Substitutions in a nanobody against ribosomal RNA large subunit methyltransferase E

The target was ribosomal RNA large subunit methyltransferase E from Nitrosopumilus maritimus, possibly a single domain of it, and the binder was a nanobody.

Target sequence: MKLLDARKDHYRKLAHEQGFRSRAAYKLKELNQSYRIIGPGFYVLDLGCAPGGWTQMAIKLAGNQGKVMGIDLSYVEEIPGAEILRGDIEDENVVDDVMNYFERKVNAVICDLSPKVSGNWSVDHAKQISLNYDCTKIMDKVLAHKGNAVFKVFDGEYSMEFRDYVKKKFARINLTKPKASRKQSSELYYVCLGFIG
Starting nanobody: QVQLVESGGGLVQAGGSLRLSCAASGSISSSNVMGWYRQAPGKQRELVAAIFIFGITSYADSVKGRFTISRDNAKNTVYLQMNSLKPGDTAVYYCNLKNLSYRDSAQYWGQGTQVTVSS

Computed backbone of the complex, before any changes:
Amino acid sequence: MKLLDARKDHYRKLAHEQGFRSRAAYKLKELNQSYRIIGPGFYVLDLGCAPGGWTQMAIKLAGNQGKVMGIDLSYVEEIPGAEILRGDIEDENVVDDVMNYFERKVNAVICDLSPKVSGNWSVDHAKQISLNYDCTKIMDKVLAHKGNAVFKVFDGEYSMEFRDYVKKKFARINLTKPKASRKQSSELYYVCLGFIG
Amino acid sequence: QVQLVESGGGLVQAGGSLRLSCAASGSISSSNVMGWYRQAPGKQRELVAAIFIFGITSYADSVKGRFTISRDNAKNTVYLQMNSLKPGDTAVYYCNLKNLSYRDSAQYWGQGTQVTVSS
Repeated sequence: MKLLDARKDHYRKLAHEQGFRSRAAYKLKELNQSYRIIGPGFYVLDLGCAPGGWTQMAIKLAGNQGKVMGIDLSYVEEIPGAEILRGDIEDENVVDDVMNYFERKVNAVICDLSPKVSGNWSVDHAKQISLNYDCTKIMDKVLAHKGNAVFKVFDGEYSMEFRDYVKKKFARINLTKPKASRKQSSELYYVCLGFIG
Repeated sequence: QVQLVESGGGLVQAGGSLRLSCAASGSISSSNVMGWYRQAPGKQRELVAAIFIFGITSYADSVKGRFTISRDNAKNTVYLQMNSLKPGDTAVYYCNLKNLSYRDSAQYWGQGTQVTVSS
């Protein structure tokens, strides 16, 4: 559709013009305008950060008194203002690296996970859900009381149980689809505010 | 290449119980989800229950409280305990395994086992 194509092209061009690695950066910006997930001085952990668009945006939102680490299994080119760790979020041993870098619990954990496409949507959905559970294991150990989290979730047969699982861990959860997302995408973002633990 | 062998289906009267088993063999990744789907005549295949390697489960609303999924990770075997069976549970039940590791993502199906619940 012409309007959808024009909106997609707009965010891609805007990301390129402003030095962001992907239009995903504007999804985080939009979510933050609505929910104030990240603020000045925040310590932010970006799980599954490749190619780095959310890391770049988190740096901007947290400002010069904030601290940002991105973790991904894939290589991510160095991002000025952030620490990048090549690590496996399925391996809880990365928690030690996170705590060594921040030296305190973080204010936000952000997860814009896009596992490699297998060609089978049911498998890809299950994989994303499994990775999101792994993110919550890390989050439980590193996220500060009243901290915030964001999870990308493709709607599917496992997503409702994941929703209920994270809902119990936060004071408030909001499900939303950013305008920067493609309209035909089944992605939703679970914006989780006020970590209880 | 994963093979899935189901057992435990059959004919049972309403209110009765059955226990399904599914043994997986072959190239099973350390990160996986196993589960059961069912398909009644003229209907789409639907998820009944699933269990991730780390133990978290998912159930269809229609079976919550009546069915329990469990797994033996050492044997790569999944079980479905089906209690308080209703005629509406009549279907072919298919075992499913999804390999979820970063490098090995694939889905596999069993041949199916018939469950028939008579009134």

Residues are numbered straight along each chain, not by an antibody scheme. The structures, and every verdict on whether a substitution helped, hurt or left binding alone, came from computation and not from the bench.

The first candidate carried F54N. F54 sits in CDR2 of the nanobody, and in the starting design, our first baseline, its ring packed against S130 and Y133 of the target. In this binder, F54N was predicted not to alter binding appreciably, so the baseline stayed as it was. N54 only grazed Y133 and K137 on the target. The lost aromatic packing evidently cost little in the prediction, perhaps because a polar side chain is also at home beside S130 and K137.

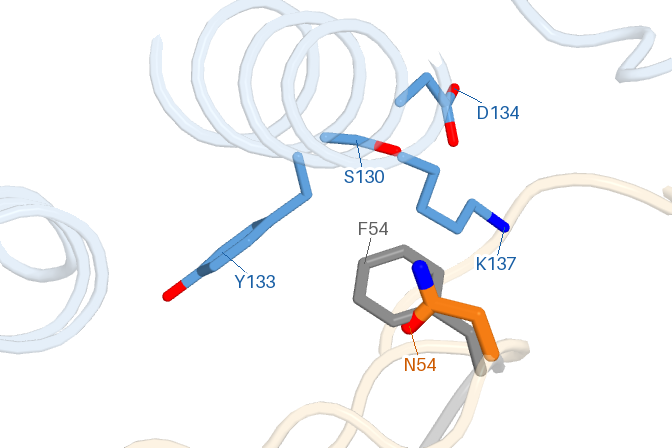
Close-up of F54N, with the old side chain in gray, the new one in orange and target residues S130, Y133, D134 and K137 in blue. Only one of the repeated predictions is pictured each time, with dashes for its possible hydrogen bonds; the text follows the consensus of the predictions, so the two can differ.

Next came Y102E, in CDR3. The baseline's Y102 packed on the target's L73, hydrogen-bonded to S74, and made a backbone hydrogen bond to K127. It was through Y102E that the binder was modified, and its predicted affinity for the target held about steady. The baseline was kept. E102 gave up those contacts and formed a salt bridge with K127 instead. An acid facing a lysine is a sensible pairing, and it probably made up for what the tyrosine had supplied.

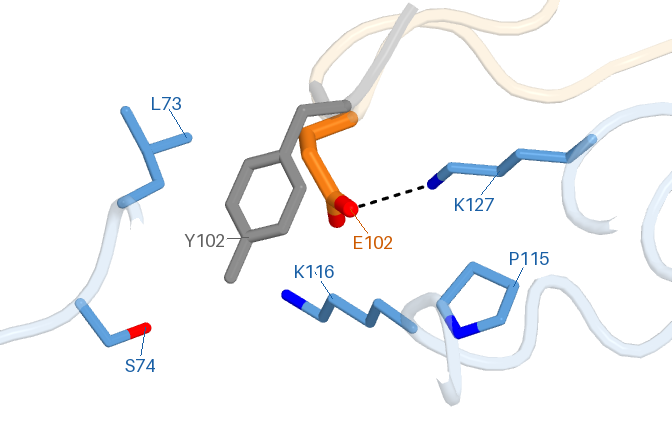
Close-up of Y102E beside target residues L73, S74, P115, K116 and K127.

The third candidate combined Y59R + L100V + Y102F. In the baseline, Y59 of CDR2 just brushed E161 of the target, L100 of CDR3 packed on A126 and K127, and Y102 made the contacts I have just described. Under these substitutions, binding to the target was predicted to be essentially unaffected, and the baseline did not change. R59 still only brushed E161, despite the opposite charges. V100 kept the packing on A126 and K127 and reached S130. F102 kept L73 and the backbone bond to K127 but lost the bond to S74. K98 also lost its salt bridge with E157 in this model. The likely reading is that valine, another compact greasy side chain, does much the same job as leucine, though three changes together can hide opposing effects.

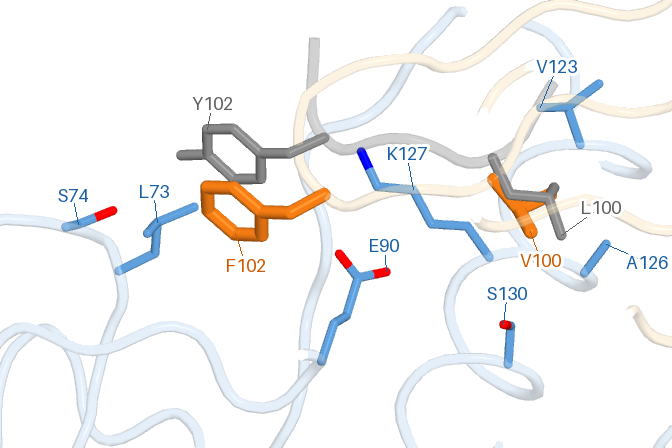
Close-up of L100V and Y102F with target residues L73, S74, E90, V123, A126, K127 and S130.

Then K98H, also in CDR3. The baseline's K98 packed on S122 and V123 of the target, formed a salt bridge with E157 and hydrogen-bonded to Y158. In this binder, K98H was predicted to reduce binding severely, and it was dropped. The model no longer placed the nanobody with any confidence, so there are no new contacts to discuss. Histidine is shorter than lysine and mostly uncharged at neutral pH, which probably suits a site next to E157 poorly. The salt bridge cannot be the whole story, since the previous candidate lost it without a predicted penalty.

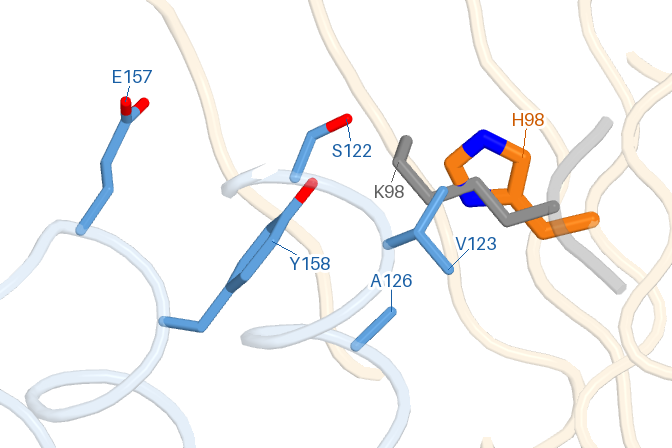
Close-up of K98H near target residues S122, V123, A126, E157 and Y158.

The next candidate joined F52S + S58T + L100F. F52, in CDR2, packed on the target's I129, S130 and Y158. S58, also in CDR2, packed on E161 and hydrogen-bonded to it. L100 packed on A126 and K127. It was through these three substitutions that the binder was modified, and its predicted affinity for the target fell dramatically. The baseline stood. Again the model gave no trustworthy placement. Swapping a large ring for a small polar serine at 52 is a plausible cause, but this candidate alone cannot separate it from the other two.

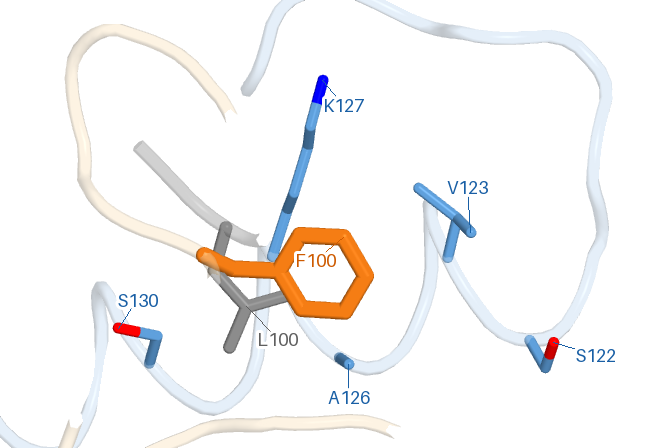
Close-up of L100F with target residues S122, V123, A126, K127 and S130.

I53S followed. I53 is in CDR2, yet it had no steady contact with the target in the baseline. Under I53S, binding to the target was predicted to be better, a plain gain, and this candidate became the new baseline. S53 touched nothing on the target either. Elsewhere, I56 picked up packing on Y165, while K98 lost its salt bridge with E157. The contacts do not really explain the gain. One possible inference is that an isoleucine with no greasy partner is better replaced by something polar.

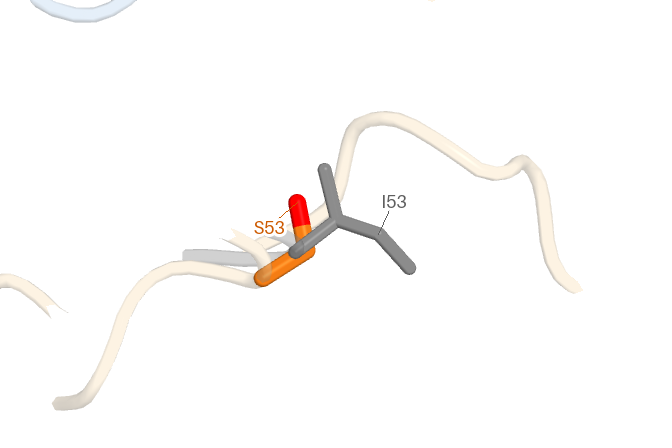
Close-up of I53S, with no target residue close enough to be drawn.

On that baseline we looked at Q107E, in CDR3, where Q107 packed on V123 of the target. In this binder, Q107E was predicted not to alter binding noticeably, and the baseline was retained. E107 still packed on V123 and added a hydrogen bond to N120. The two side chains are close in size and both polar, which may be why the swap mattered so little.

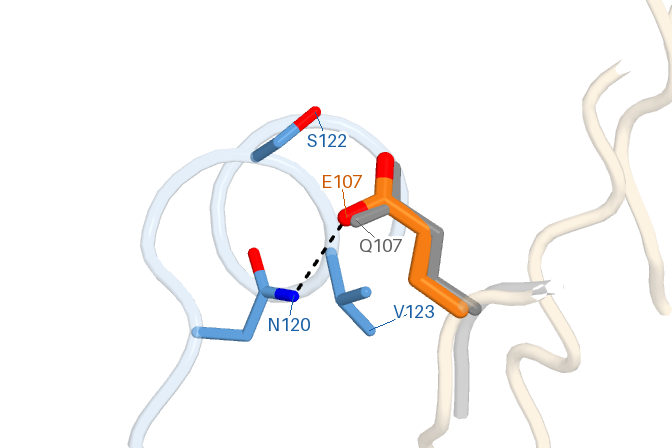
Close-up of Q107E with target residues N120, S122 and V123.

The candidate after that was S29A, in CDR1. S29 had no steady contact with the target. It was through S29A that the binder was modified, and its predicted affinity for the target held about level, leaving the baseline in place. A29 made no steady contact either. A small change away from the interface would be expected to do little.

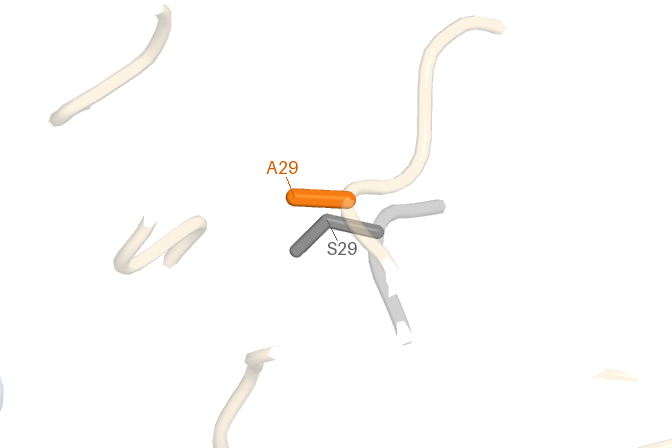
Close-up of S29A, with no target residue close enough to be drawn.

A106G took us back to CDR3, where A106 lightly touched V123 of the target. Under A106G, binding to the target was predicted to be much the same, so the baseline carried on. G106 had the same light touch on V123. Removing one methyl group from a marginal contact probably takes little away.

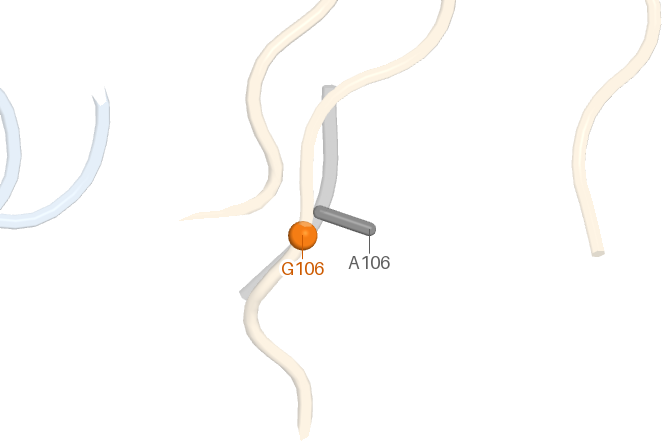
Close-up of A106G, with no target residue close enough to be drawn.

Now a larger step: V33M + S58Y + S105W. In the baseline, V33 of CDR1 packed on Y158 of the target, S58 packed on E161 and hydrogen-bonded to it, and S105 of CDR3 hydrogen-bonded to K127. In this binder, the three together were predicted to reduce binding drastically, and the baseline was kept. There was no shortage of contact: M33 packed on A126 and Y158, Y58 on E157 and Y158, and W105 on K116, V117 and K127. But Y37, in the framework, lost its contacts with E157, and K98 lost its bond to Y158, both turning to S122. The added bulk may have pushed the established interface out of register, though we cannot say which substitution was responsible.

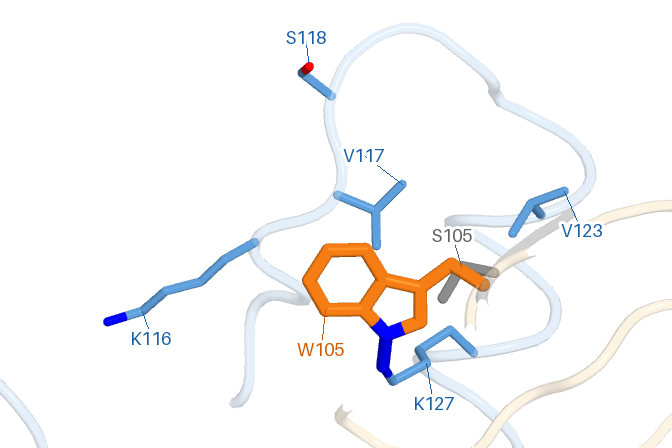
Close-up of S105W with target residues K116, V117, S118, V123 and K127.

The next candidate brought together M34R + F54N + Q107E. M34, in CDR1, had no steady contact with the target. F54 now packed on Y133 only, and Q107 on V123. It was through this trio that the binder was modified, and its predicted affinity for the target rose plainly, making it the new baseline. R34 still touched nothing steadily, and E107 only skimmed N120, S122 and V123. N54 was busier: its side chain hydrogen-bonded to the backbone of S130 and to D134, its own backbone bonded to K137, and it packed on K137. A small polar side chain fits those polar neighbors, so N54 is a reasonable suspect. Still, F54N alone had been neutral on the original design and Q107E alone neutral on the last baseline, while M34R was never tried by itself. The credit stays shared.

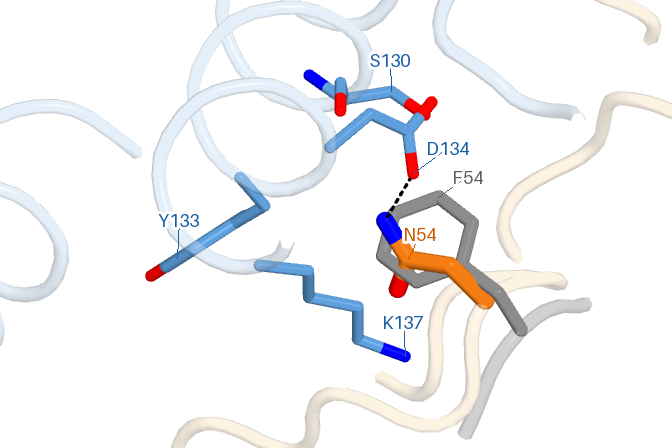
Close-up of F54N, with the old binder laid onto the new pose, near target residues S130, Y133, D134 and K137.

L100Y returned to position 100 by itself. L100 packed on A126 and K127 of the target and made a backbone hydrogen bond to K127. Under L100Y, binding to the target was predicted to be worse, and the baseline held. Y100 kept the packing on A126 and K127 and even added packing and a hydrogen bond to S130, while I56 lost Y165. More contacts did not mean a better candidate. Probably the larger, more polar ring suits this spot less well than a compact aliphatic chain.

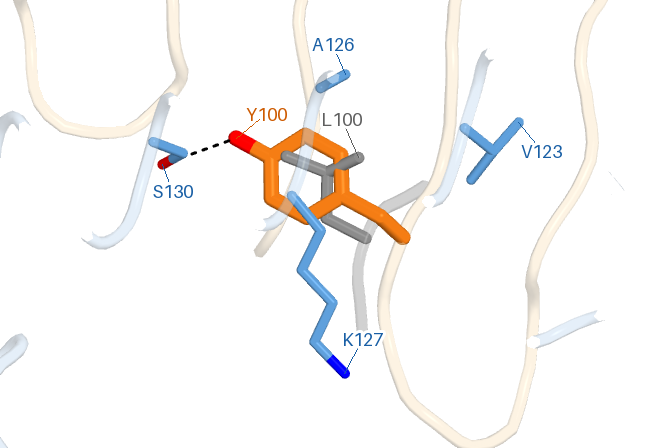
Close-up of L100Y with target residues V123, A126, K127 and S130.

Another combination was F52Y + G55R + A106S. F52 packed on I129, S130, Y133 and Y158 of the target, G55 of CDR2 grazed K137, and A106 grazed V123. In this binder, the set was predicted to reduce binding, and it was set aside. Y52 kept S130 and Y133 but lost I129 and Y158, R55 had no steady contact, and S106 still grazed V123. Arginine near K137 puts like charges together, and that may have hurt, as may the changed packing at 52. The candidate does not tell them apart.

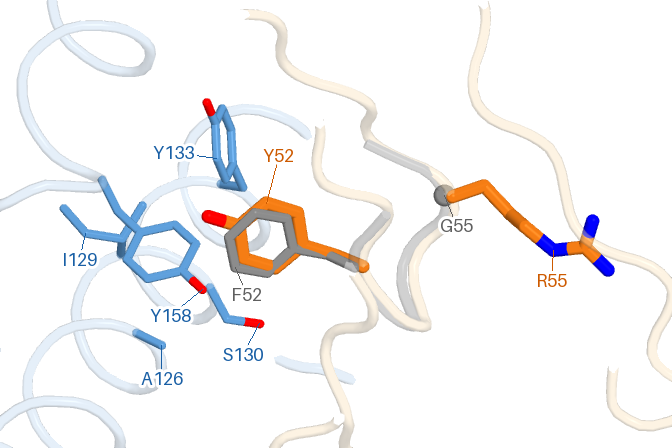
Close-up of F52Y and G55R with target residues A126, I129, S130, Y133 and Y158.

F52L tested that position alone, against the same F52 packing. It was through F52L that the binder was modified, and its predicted affinity for the target fell steeply. The baseline was unchanged. L52 packed only on Y133, and N54 lost its bonds to D134 and K137. Leucine is greasy but smaller and has no aromatic ring, so it likely fills this site poorly.

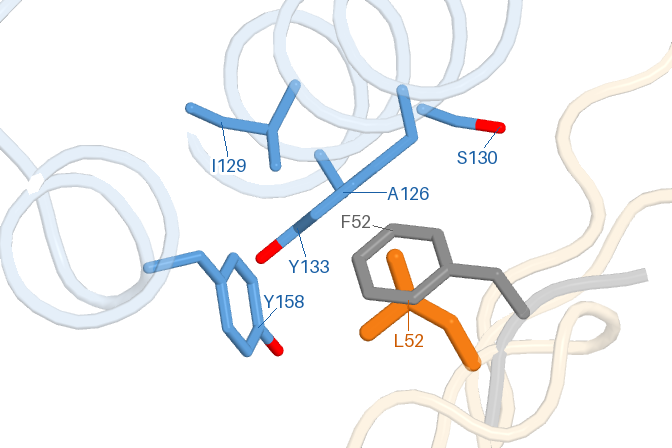
Close-up of F52L with target residues A126, I129, S130, Y133 and Y158.

Y102F was then tried alone. In this baseline, Y102 packed on K116 of the target and hydrogen-bonded to it. Under Y102F, binding to the target was predicted to be roughly unaffected, so the baseline stayed. F102 kept the packing and, lacking a hydroxyl, lost the hydrogen bond. That bond was apparently worth little here.

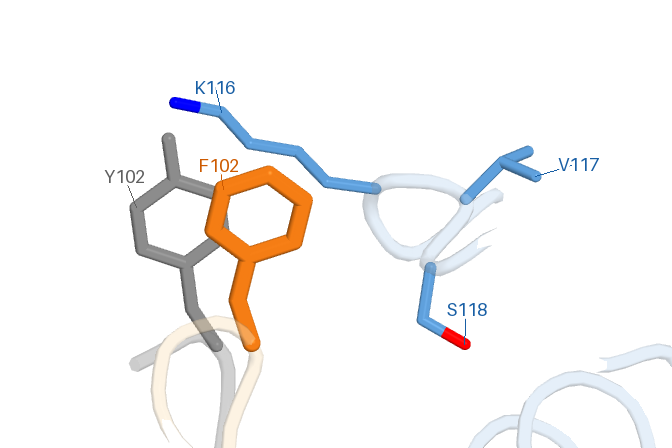
Close-up of Y102F with target residues K116, V117 and S118.

Then I56P, in CDR2, where I56 packed on Y133, K137 and Y165 of the target. In this binder, I56P was predicted to boost binding, again a plain gain, and it was carried forward. P56 packed on Y133 alone, so its own contacts do not explain the result. Elsewhere, N54 gained a hydrogen bond to the side chain of S130, F52 let go of Y133, and the binder's D61 no longer sat close to E161. Easing that clash of negative charges may have helped.

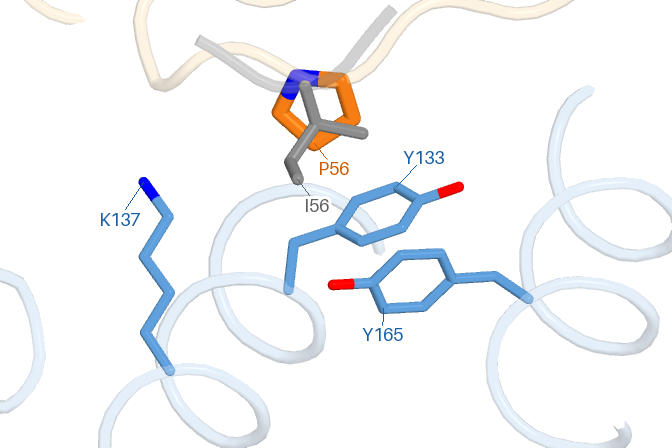
Close-up of I56P with target residues Y133, K137 and Y165.

That candidate was the best overall, with a predicted improvement over the start that was large. It carries M34R + I53S + F54N + I56P + Q107E.

Final nanobody: QVQLVESGGGLVQAGGSLRLSCAASGSISSSNVRGWYRQAPGKQRELVAAIFSNGPTSYADSVKGRFTISRDNAKNTVYLQMNSLKPGDTAVYYCNLKNLSYRDSAEYWGQGTQVTVSS

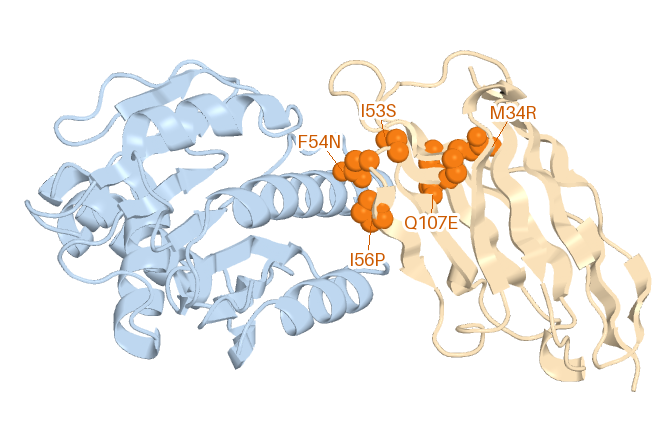
The whole final complex, with the target in pale blue, the binder in pale orange and the side chains that differ from the start as orange spheres.

So what does this target seem to want? The predictions favor a large aromatic at 52, specifically phenylalanine, against I129, S130 and Y158: leucine alone was far worse, and serine and tyrosine both appeared in losing combinations. They favor lysine at 98, beside S122, V123, E157 and Y158, with histidine the only alternative tried. At 100, facing A126 and K127, they favor a compact aliphatic chain. Tyrosine hurt there, phenylalanine sat in a failed combination, and valine was tolerated in a mixed one.

At 54, asparagine looks well matched to S130, D134 and K137, though its gain came in company. Proline at 56 and serine at 53 were each favored on their own, for reasons the contacts leave open. Position 102 is forgiving, accepting tyrosine, phenylalanine or glutamate near the lysines. Y37 and K64, which engage E157, Y158 and E161 in the final model, were never varied, so keeping them is simply the cautious choice.

What the predictions advise against is shrinking the ring at 52, giving up the lysine at 98, or adding bulk to CDR3 for the sake of more contact. The evidence on bulk is clearest for tyrosine at 100, and only suggestive for tryptophan at 105, which arrived with other changes.